The target is a DUF3168 domain-containing protein from Microbacteriaceae.

Target sequence: MSTIELLIPADVEVASLDHVSLHLPDHGFPNVTKAKGTLGTKLPKKNPKPPEFGRLFSTGGPPRDLVTDSPTLVVEGYAEQEQRARDLCALMVAIIEAAGRSGMLGTEIVYRARATSLPGNLPHPQVPSHFRFTAMISVDLRRKTA

Starting binder: QFDEDWVRRNLPPGMSPEQLADQYRQLAAALARRRASGADDDDEESAEEYRLQQERINQALAALLRLQ

Here is the predicted structure of the unmutated complex.
Amino acid sequence: MSTIELLIPADVEVASLDHVSLHLPDHGFPNVTKAKGTLGTKLPKKNPKPPEFGRLFSTGGPPRDLVTDSPTLVVEGYAEQEQRARDLCALMVAIIEAAGRSGMLGTEIVYRARATSLPGNLPHPQVPSHFRFTAMISVDLRRKTA
Amino acid sequence: QFDEDWVRRNLPPGMSPEQLADQYRQLAAALARRRASGADDDDEESAEEYRLQQERINQALAALLRLQ
Repeated sequence: MSTIELLIPADVEVASLDHVSLHLPDHGFPNVTKAKGTLGTKLPKKNPKPPEFGRLFSTGGPPRDLVTDSPTLVVEGYAEQEQRARDLCALMVAIIEAAGRSGMLGTEIVYRARATSLPGNLPHPQVPSHFRFTAMISVDLRRKTA
Repeated sequence: QFDEDWVRRNLPPGMSPEQLADQYRQLAAALARRRASGADDDDEESAEEYRLQQERINQALAALLRLQ
């Protein structure tokens, strides 16, 4: 008669990529999407690199309570022009923070999303043709039932 | 390349070198956790990329500390 409901962490990378990919085209970056290979967890394999692309990846984080985890995301905007890279990174952060206010990141329930560092200019050593801005975001994400 | 002059030119307005160094330390810690997680172990290109990134961050931190 015992039932045990398993609560597993939601995939913050998938949720964030889906959400950012959906919203970036509305804000002047129509070519930065998952479908075009210009938004993912890895650098594009293609050379030369696309003129504009984004990357994000999780570095883990603690559970917050029994049903919520607090992973951290590193978010990166790349472009051949400095202002475009800055704007791309800032938009990715803003889109994820807005998801924290609306309560949904992709299809996952999110309770809070807050930048823990502002976009900073740090060129990537293996992508010299592009400017890169980086930021970090803490995300409180609800677990899923298995 | 990540000398003191580069750091001065790229320090955001209203941010001290110490504040920027804190951001670089946070990014370095994040990359170290990513590397240790094994998420990219089967992708040699990514593994080398993260190593080189950490070297660049360390150079920037050294430059920022000298500015103090």

Every structure and outcome here comes from a computational model, so each is a plausible prediction that has not been measured.

## Candidate 1: D43Y

We begin with D43Y, and predicted binding is far weaker than for the starting design, our reference. The binder's loop aspartate only brushes target K42 and K45. With tyrosine, the model cannot place the binder reliably. Bulk may be the trouble, but such light contacts don't settle it.

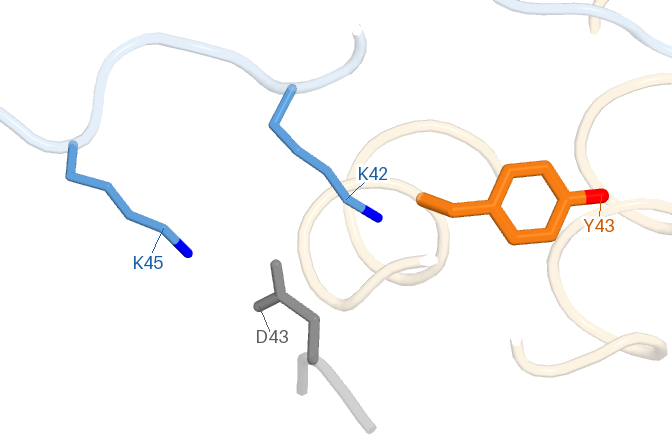
D43Y overlaid on the earlier pose, with the old side chain gray, the new one orange, and target K42 and K45 blue. Dashes in these pictures mark polar contacts in a single prediction; the text follows the consensus of the predictions, so the two can differ.

## Candidate 2: Q26R and R56Q

Together, Q26R and R56Q rank worse. In helix 2, Q26 rests against target M136, which arginine only grazes. In helix 3, Q56 keeps the hydrogen bond to the target's P123 backbone and adds one to R132. We can't tell which mutation is responsible.

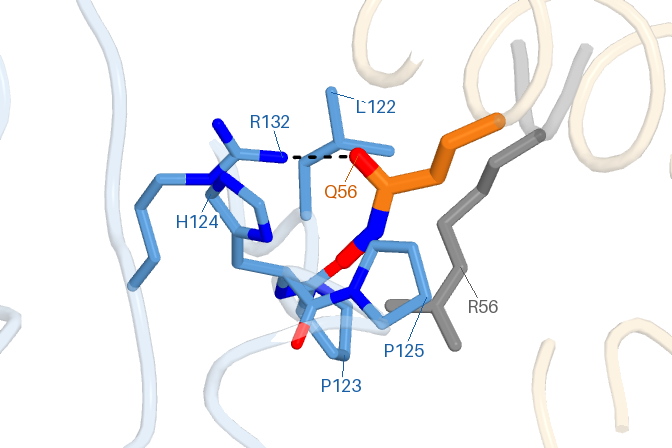
R56Q beside target L122 through P125 and R132.

## Candidate 3: E49Q

E49Q lowers predicted affinity. This helix 3 glutamate forms a salt bridge with target R55 and a hydrogen bond with H124. Glutamine offers R55 only a hydrogen bond and loses the one to H124. The two side chains are similar in shape, so charge probably matters.

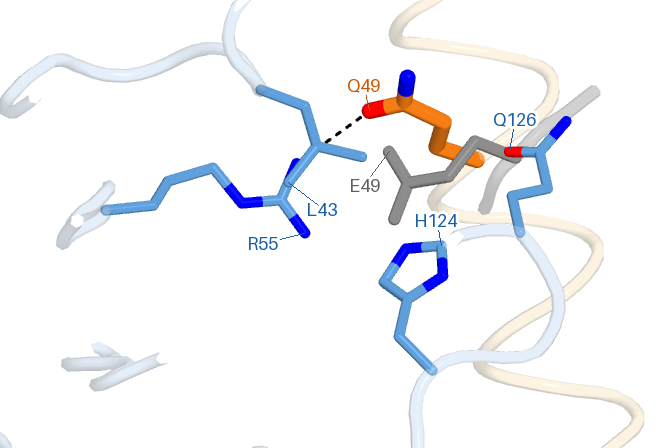
E49Q among target L43, R55, H124 and Q126.

## Candidate 4: E49F

With E49F, predicted binding is much weaker. The ring leans on target H124, but the salt bridge, the hydrogen bond and the packing against target L43 and Q126 all go. A nonpolar side chain seems a poor partner for this charged patch.

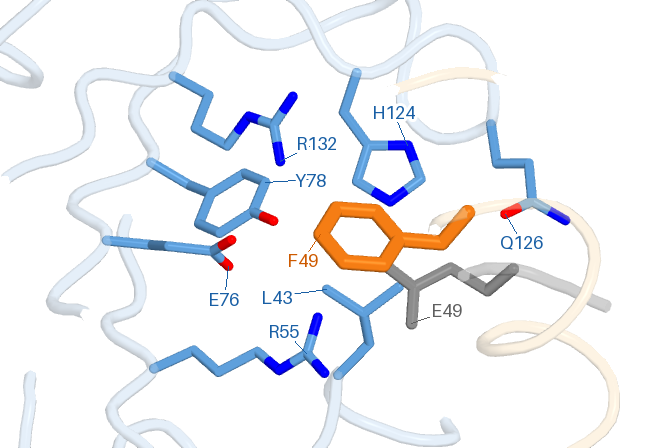
E49F with nearby target residues, including L43, R55, H124 and Q126.

## Candidate 5: R56E

Reversing a charge with R56E ranks worse. The glutamate gains a salt bridge to target R132, and the backbone hydrogen bond moves from target P123 to H124. Elsewhere, binder R33 and D40 lose their bonds to target T59 and K42, which may outweigh the new pair.

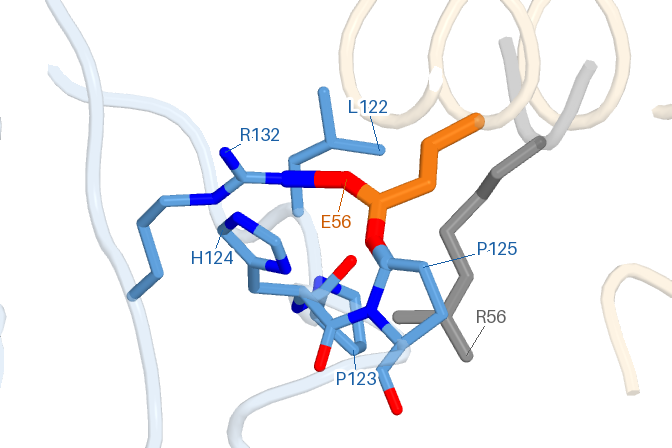
R56E near target L122 through P125 and R132.

## Candidate 6: S46D

Predicted affinity is far lower with S46D. This helix 3 serine makes only glancing contact with target K42. An acid near a lysine sounds attractive, yet no dependable binding arrangement emerges, and the contacts don't tell us why.

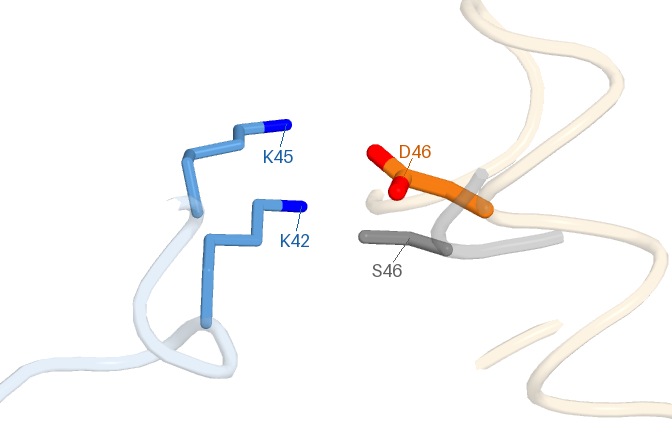
S46D overlaid on the earlier pose, near target K42 and K45.

## Candidate 7: L27V

L27V ranks far worse. From helix 2, leucine reaches target V74, whereas valine just skims target L122 and M136. Binder L31 also loses its contact with target F57. The shorter side chain probably cannot span the gap to this hydrophobic face of the target's strands.

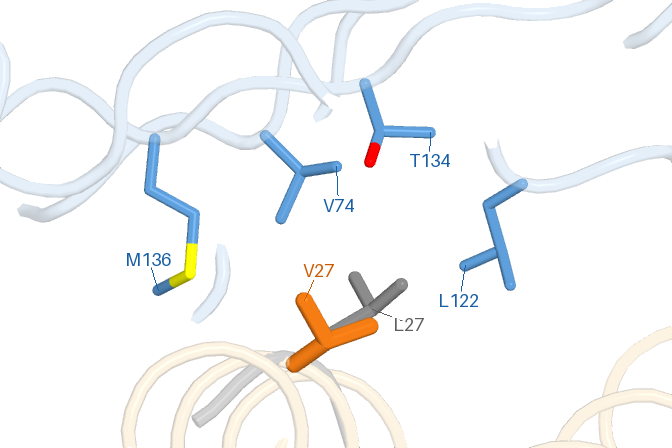
L27V facing target V74, L122, T134 and M136.

## Candidate 8: A30I and E49D

Pairing A30I with E49D weakens predicted binding. Where alanine meets only target T59, isoleucine also reaches F57, V74 and M136. Aspartate retains the salt bridge to target R55 but loses H124 and Q126. Its shorter reach could explain the result, though neither mutation is tested alone.

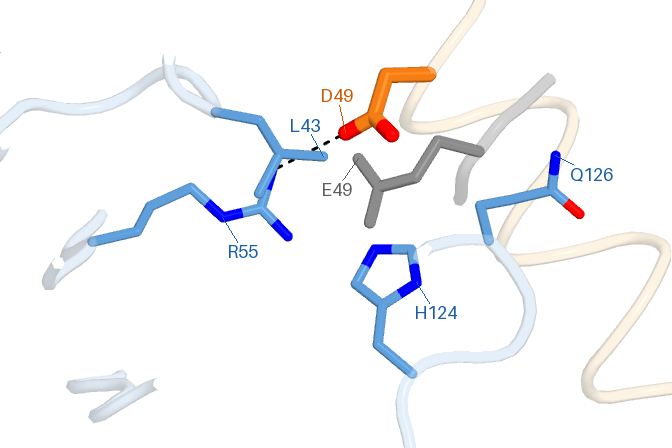
E49D with target L43, R55, H124 and Q126.

## Candidate 9: D43N

D43N leaves predicted affinity about the same. Asparagine still lightly touches target K42, and binder E45 loses its salt bridge to target K45 at no evident cost. In this reference, the charge at binder position 43 looks dispensable.

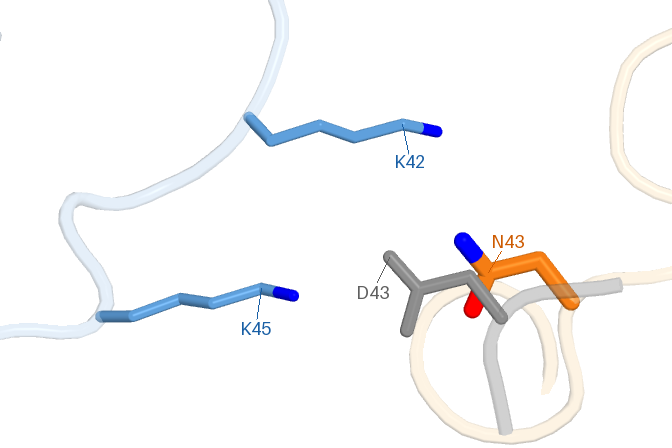
D43N beside target K42 and K45.

## Candidate 10: I57F

Predicted binding becomes much weaker with I57F. The helix 3 isoleucine sits against target L122, and with phenylalanine the binder's placement is uncertain. Both residues are hydrophobic, so the ring's size or shape may be the problem.

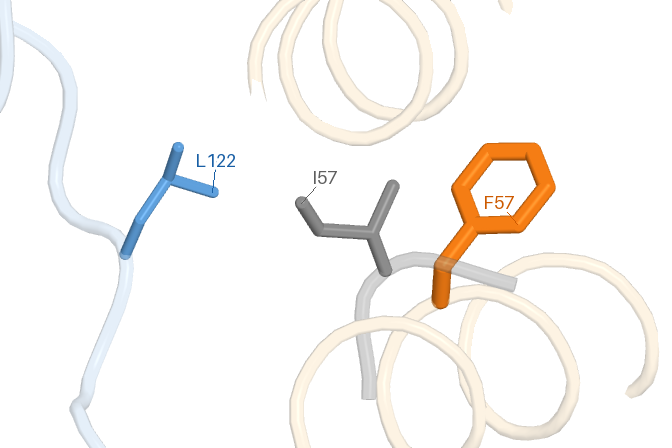
I57F with target L122.

## Candidate 11: Q26L

Q26L ranks about level with the reference, which remains the starting design. Glutamine lies against target M136, while leucine only brushes it and S117. Making this position more hydrophobic brings no apparent benefit.

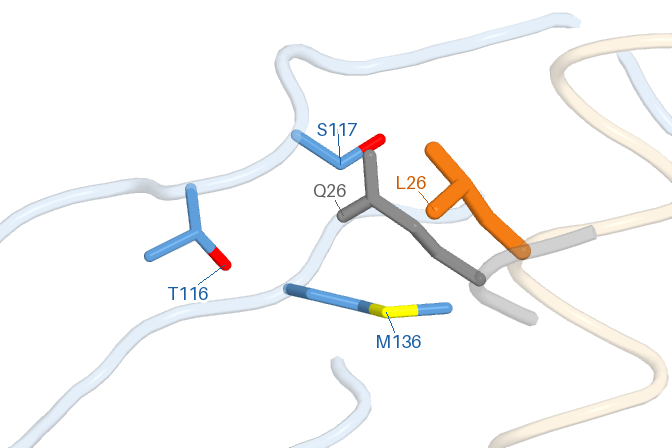
Q26L near target T116, S117 and M136.

## Candidate 12: R56V

R56V raises predicted affinity and becomes the reference. Valine gives up arginine's hydrogen bond to the target's P123 backbone and nestles against P125 and Q126. The binder shifts: its F2 and W6 reach target P125, while its L27 and A30 leave target V74 and T59. A compact nonpolar side chain may suit this proline-rich loop, although the shift makes any single cause uncertain.

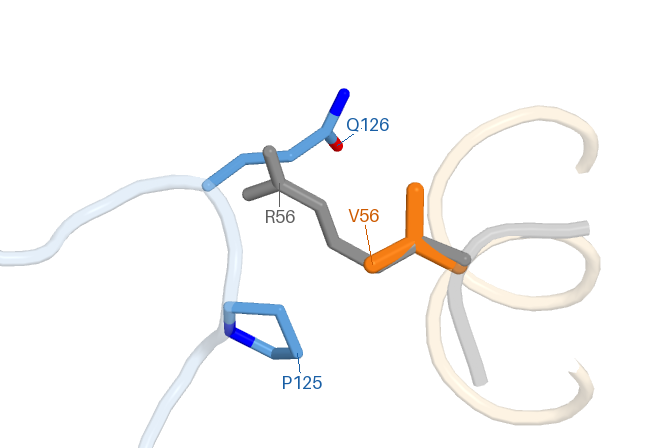
R56V by target P125 and Q126, with the old binder overlaid on the new pose.

## Candidate 13: Q53N

Added to R56V, Q53N ranks worse. In the reference, this helix 3 glutamine hydrogen-bonds to target R55 and touches H124. The shorter asparagine bonds to target H124 and R132 instead. The binder moves again, and its F2 and W6 lose target P125, perhaps undoing part of the earlier gain.

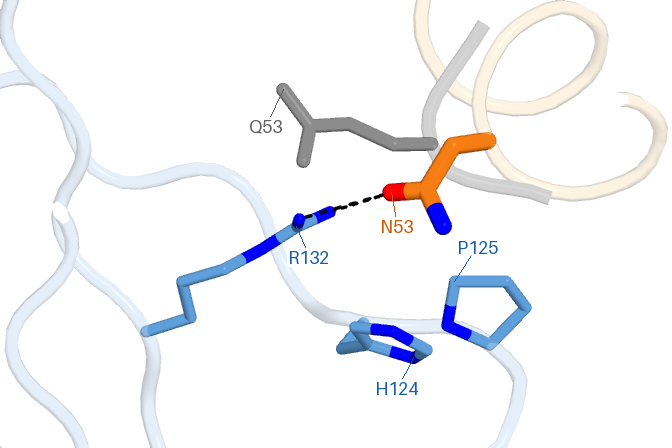
Q53N by target H124, P125 and R132, with the old binder overlaid on the new pose.

## Candidate 14: P17L and Q53N

With P17L and Q53N together, predicted binding is stronger, and both join R56V in the reference. Binder N53 bonds to target R132 in place of R55, and in a shifted pose binder W6 and N10 engage target N121.

Since Q53N alone ranks worse, P17L makes the difference in this pairing. Yet neither proline nor leucine there holds a steady contact with the target. The effect is presumably indirect, perhaps through the shape of helix 2.

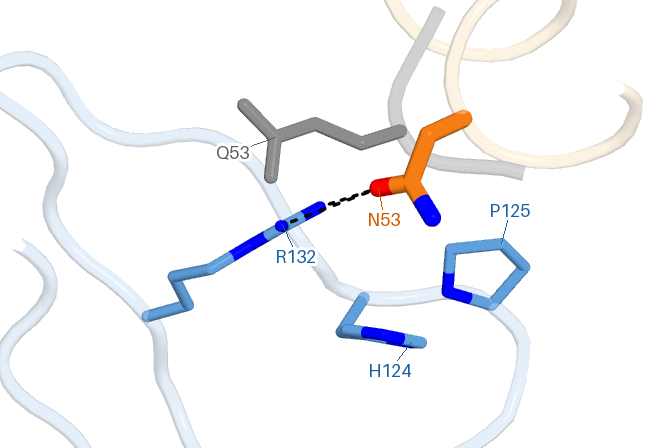
Q53N in the double mutant, near target H124, P125 and R132, with the old binder overlaid on the new pose.

## Candidate 15: R34M

R34M sharply lowers predicted affinity. This helix 2 arginine does three jobs: it forms a salt bridge with target E13, lies against target F57 and hydrogen-bonds to the target's S58 backbone. Methionine contacts target F57 and T59 but supplies neither polar interaction, which likely explains the drop.

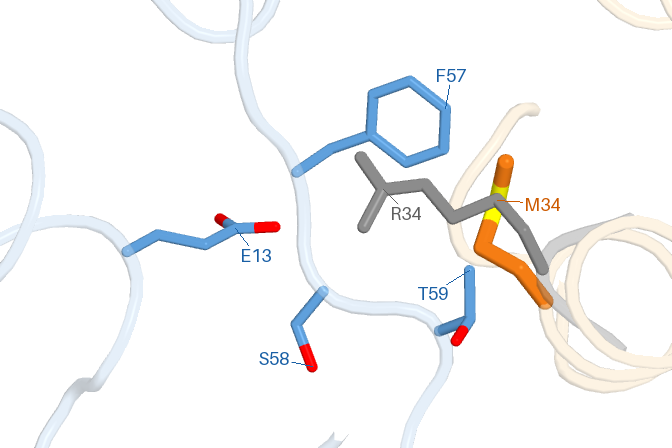
R34M among target E13, F57, S58 and T59.

## Candidate 16: L64I

L64I ranks better and is carried into the reference. Neither side chain at this helix 3 position touches the target consistently, so the contacts don't explain the gain. Altered packing within the binder is one possibility.

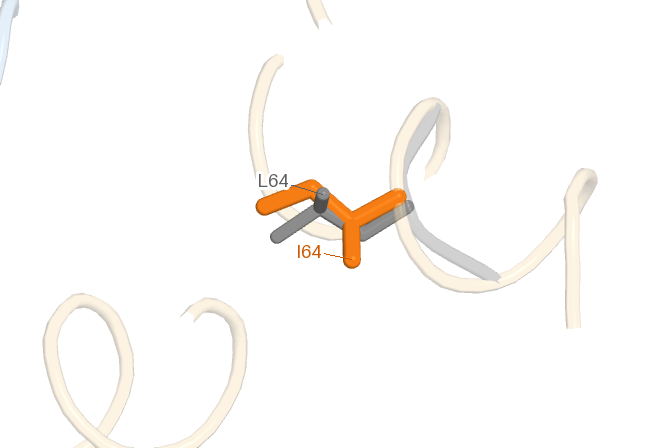
L64I, with no target residue close enough to draw.

## Candidate 17: D43P and I57K

Combining D43P and I57K makes predicted binding far weaker. In the current reference, binder D43 has a salt bridge to target K42, and I57 rests on target L122. Neither replacement keeps a steady contact, and the pose shifts. Proline may distort the loop, and lysine may be too polar for its site, but we can't separate their effects.

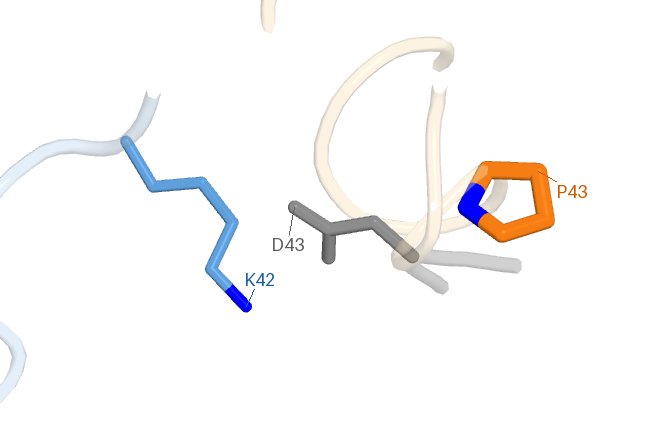
D43P beside target K42.

## Candidate 18: R34Y

R34Y ranks far worse. Like methionine, tyrosine lies against target F57 and T59 without arginine's bonds to target E13 and S58. Two quite different side chains thus suggest that packing alone is insufficient here.

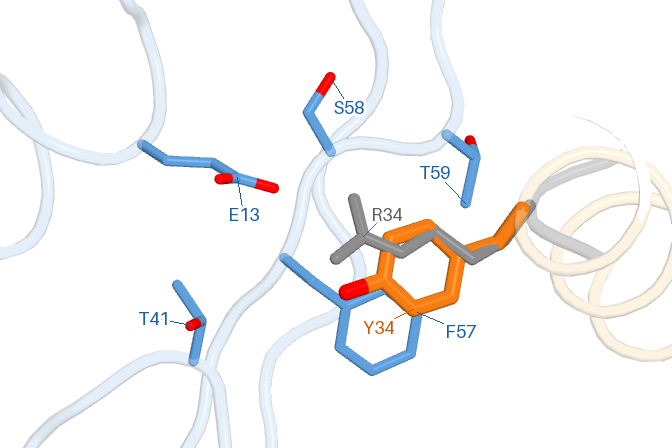
R34Y among target E13, T41, F57, S58 and T59.

## What the predictions favor

The best design is candidate 16, which carries P17L, Q53N, R56V and L64I. It ranks far better than the start, and its interface is predicted with confidence.

Final binder: QFDEDWVRRNLPPGMSLEQLADQYRQLAAALARRRASGADDDDEESAEEYRLNQEVINQALAAILRLQ

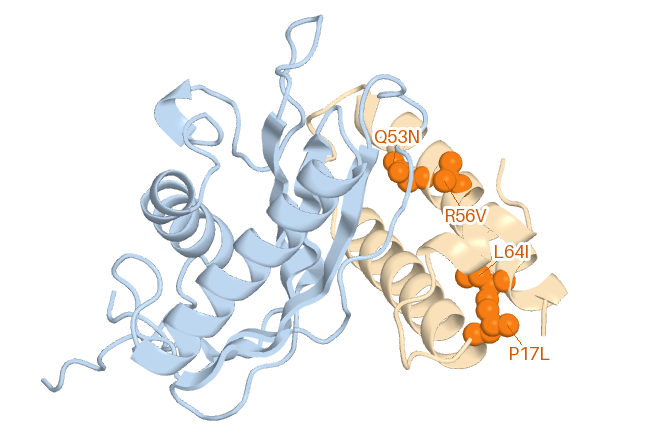
The final complex, with the target pale blue, the binder pale orange and the mutated side chains as orange spheres.

The predictions favor two charged anchors on the binder. Arginine at 34 pairs with target E13 and bonds to the S58 backbone, while glutamate at 49 reaches both target R55 and H124. They also favor closely fitted hydrophobic side chains: leucine at 27 against target V74, T134 and M136, isoleucine at 57 against target L122, and valine at 56 against target L122 and P125.

Asparagine at binder position 53 bonds to target R132, but is favored here only alongside leucine at 17. That leucine and isoleucine at 64 suggest that positions outside the interface deserve attention too.

On the binder, the predictions argue against removing either anchor's charge, shortening residue 27, putting an aromatic ring at 43 or 57, and introducing aspartate at 46 or glutamate at 56. An opposite charge nearby on the target does not by itself ensure stronger predicted binding.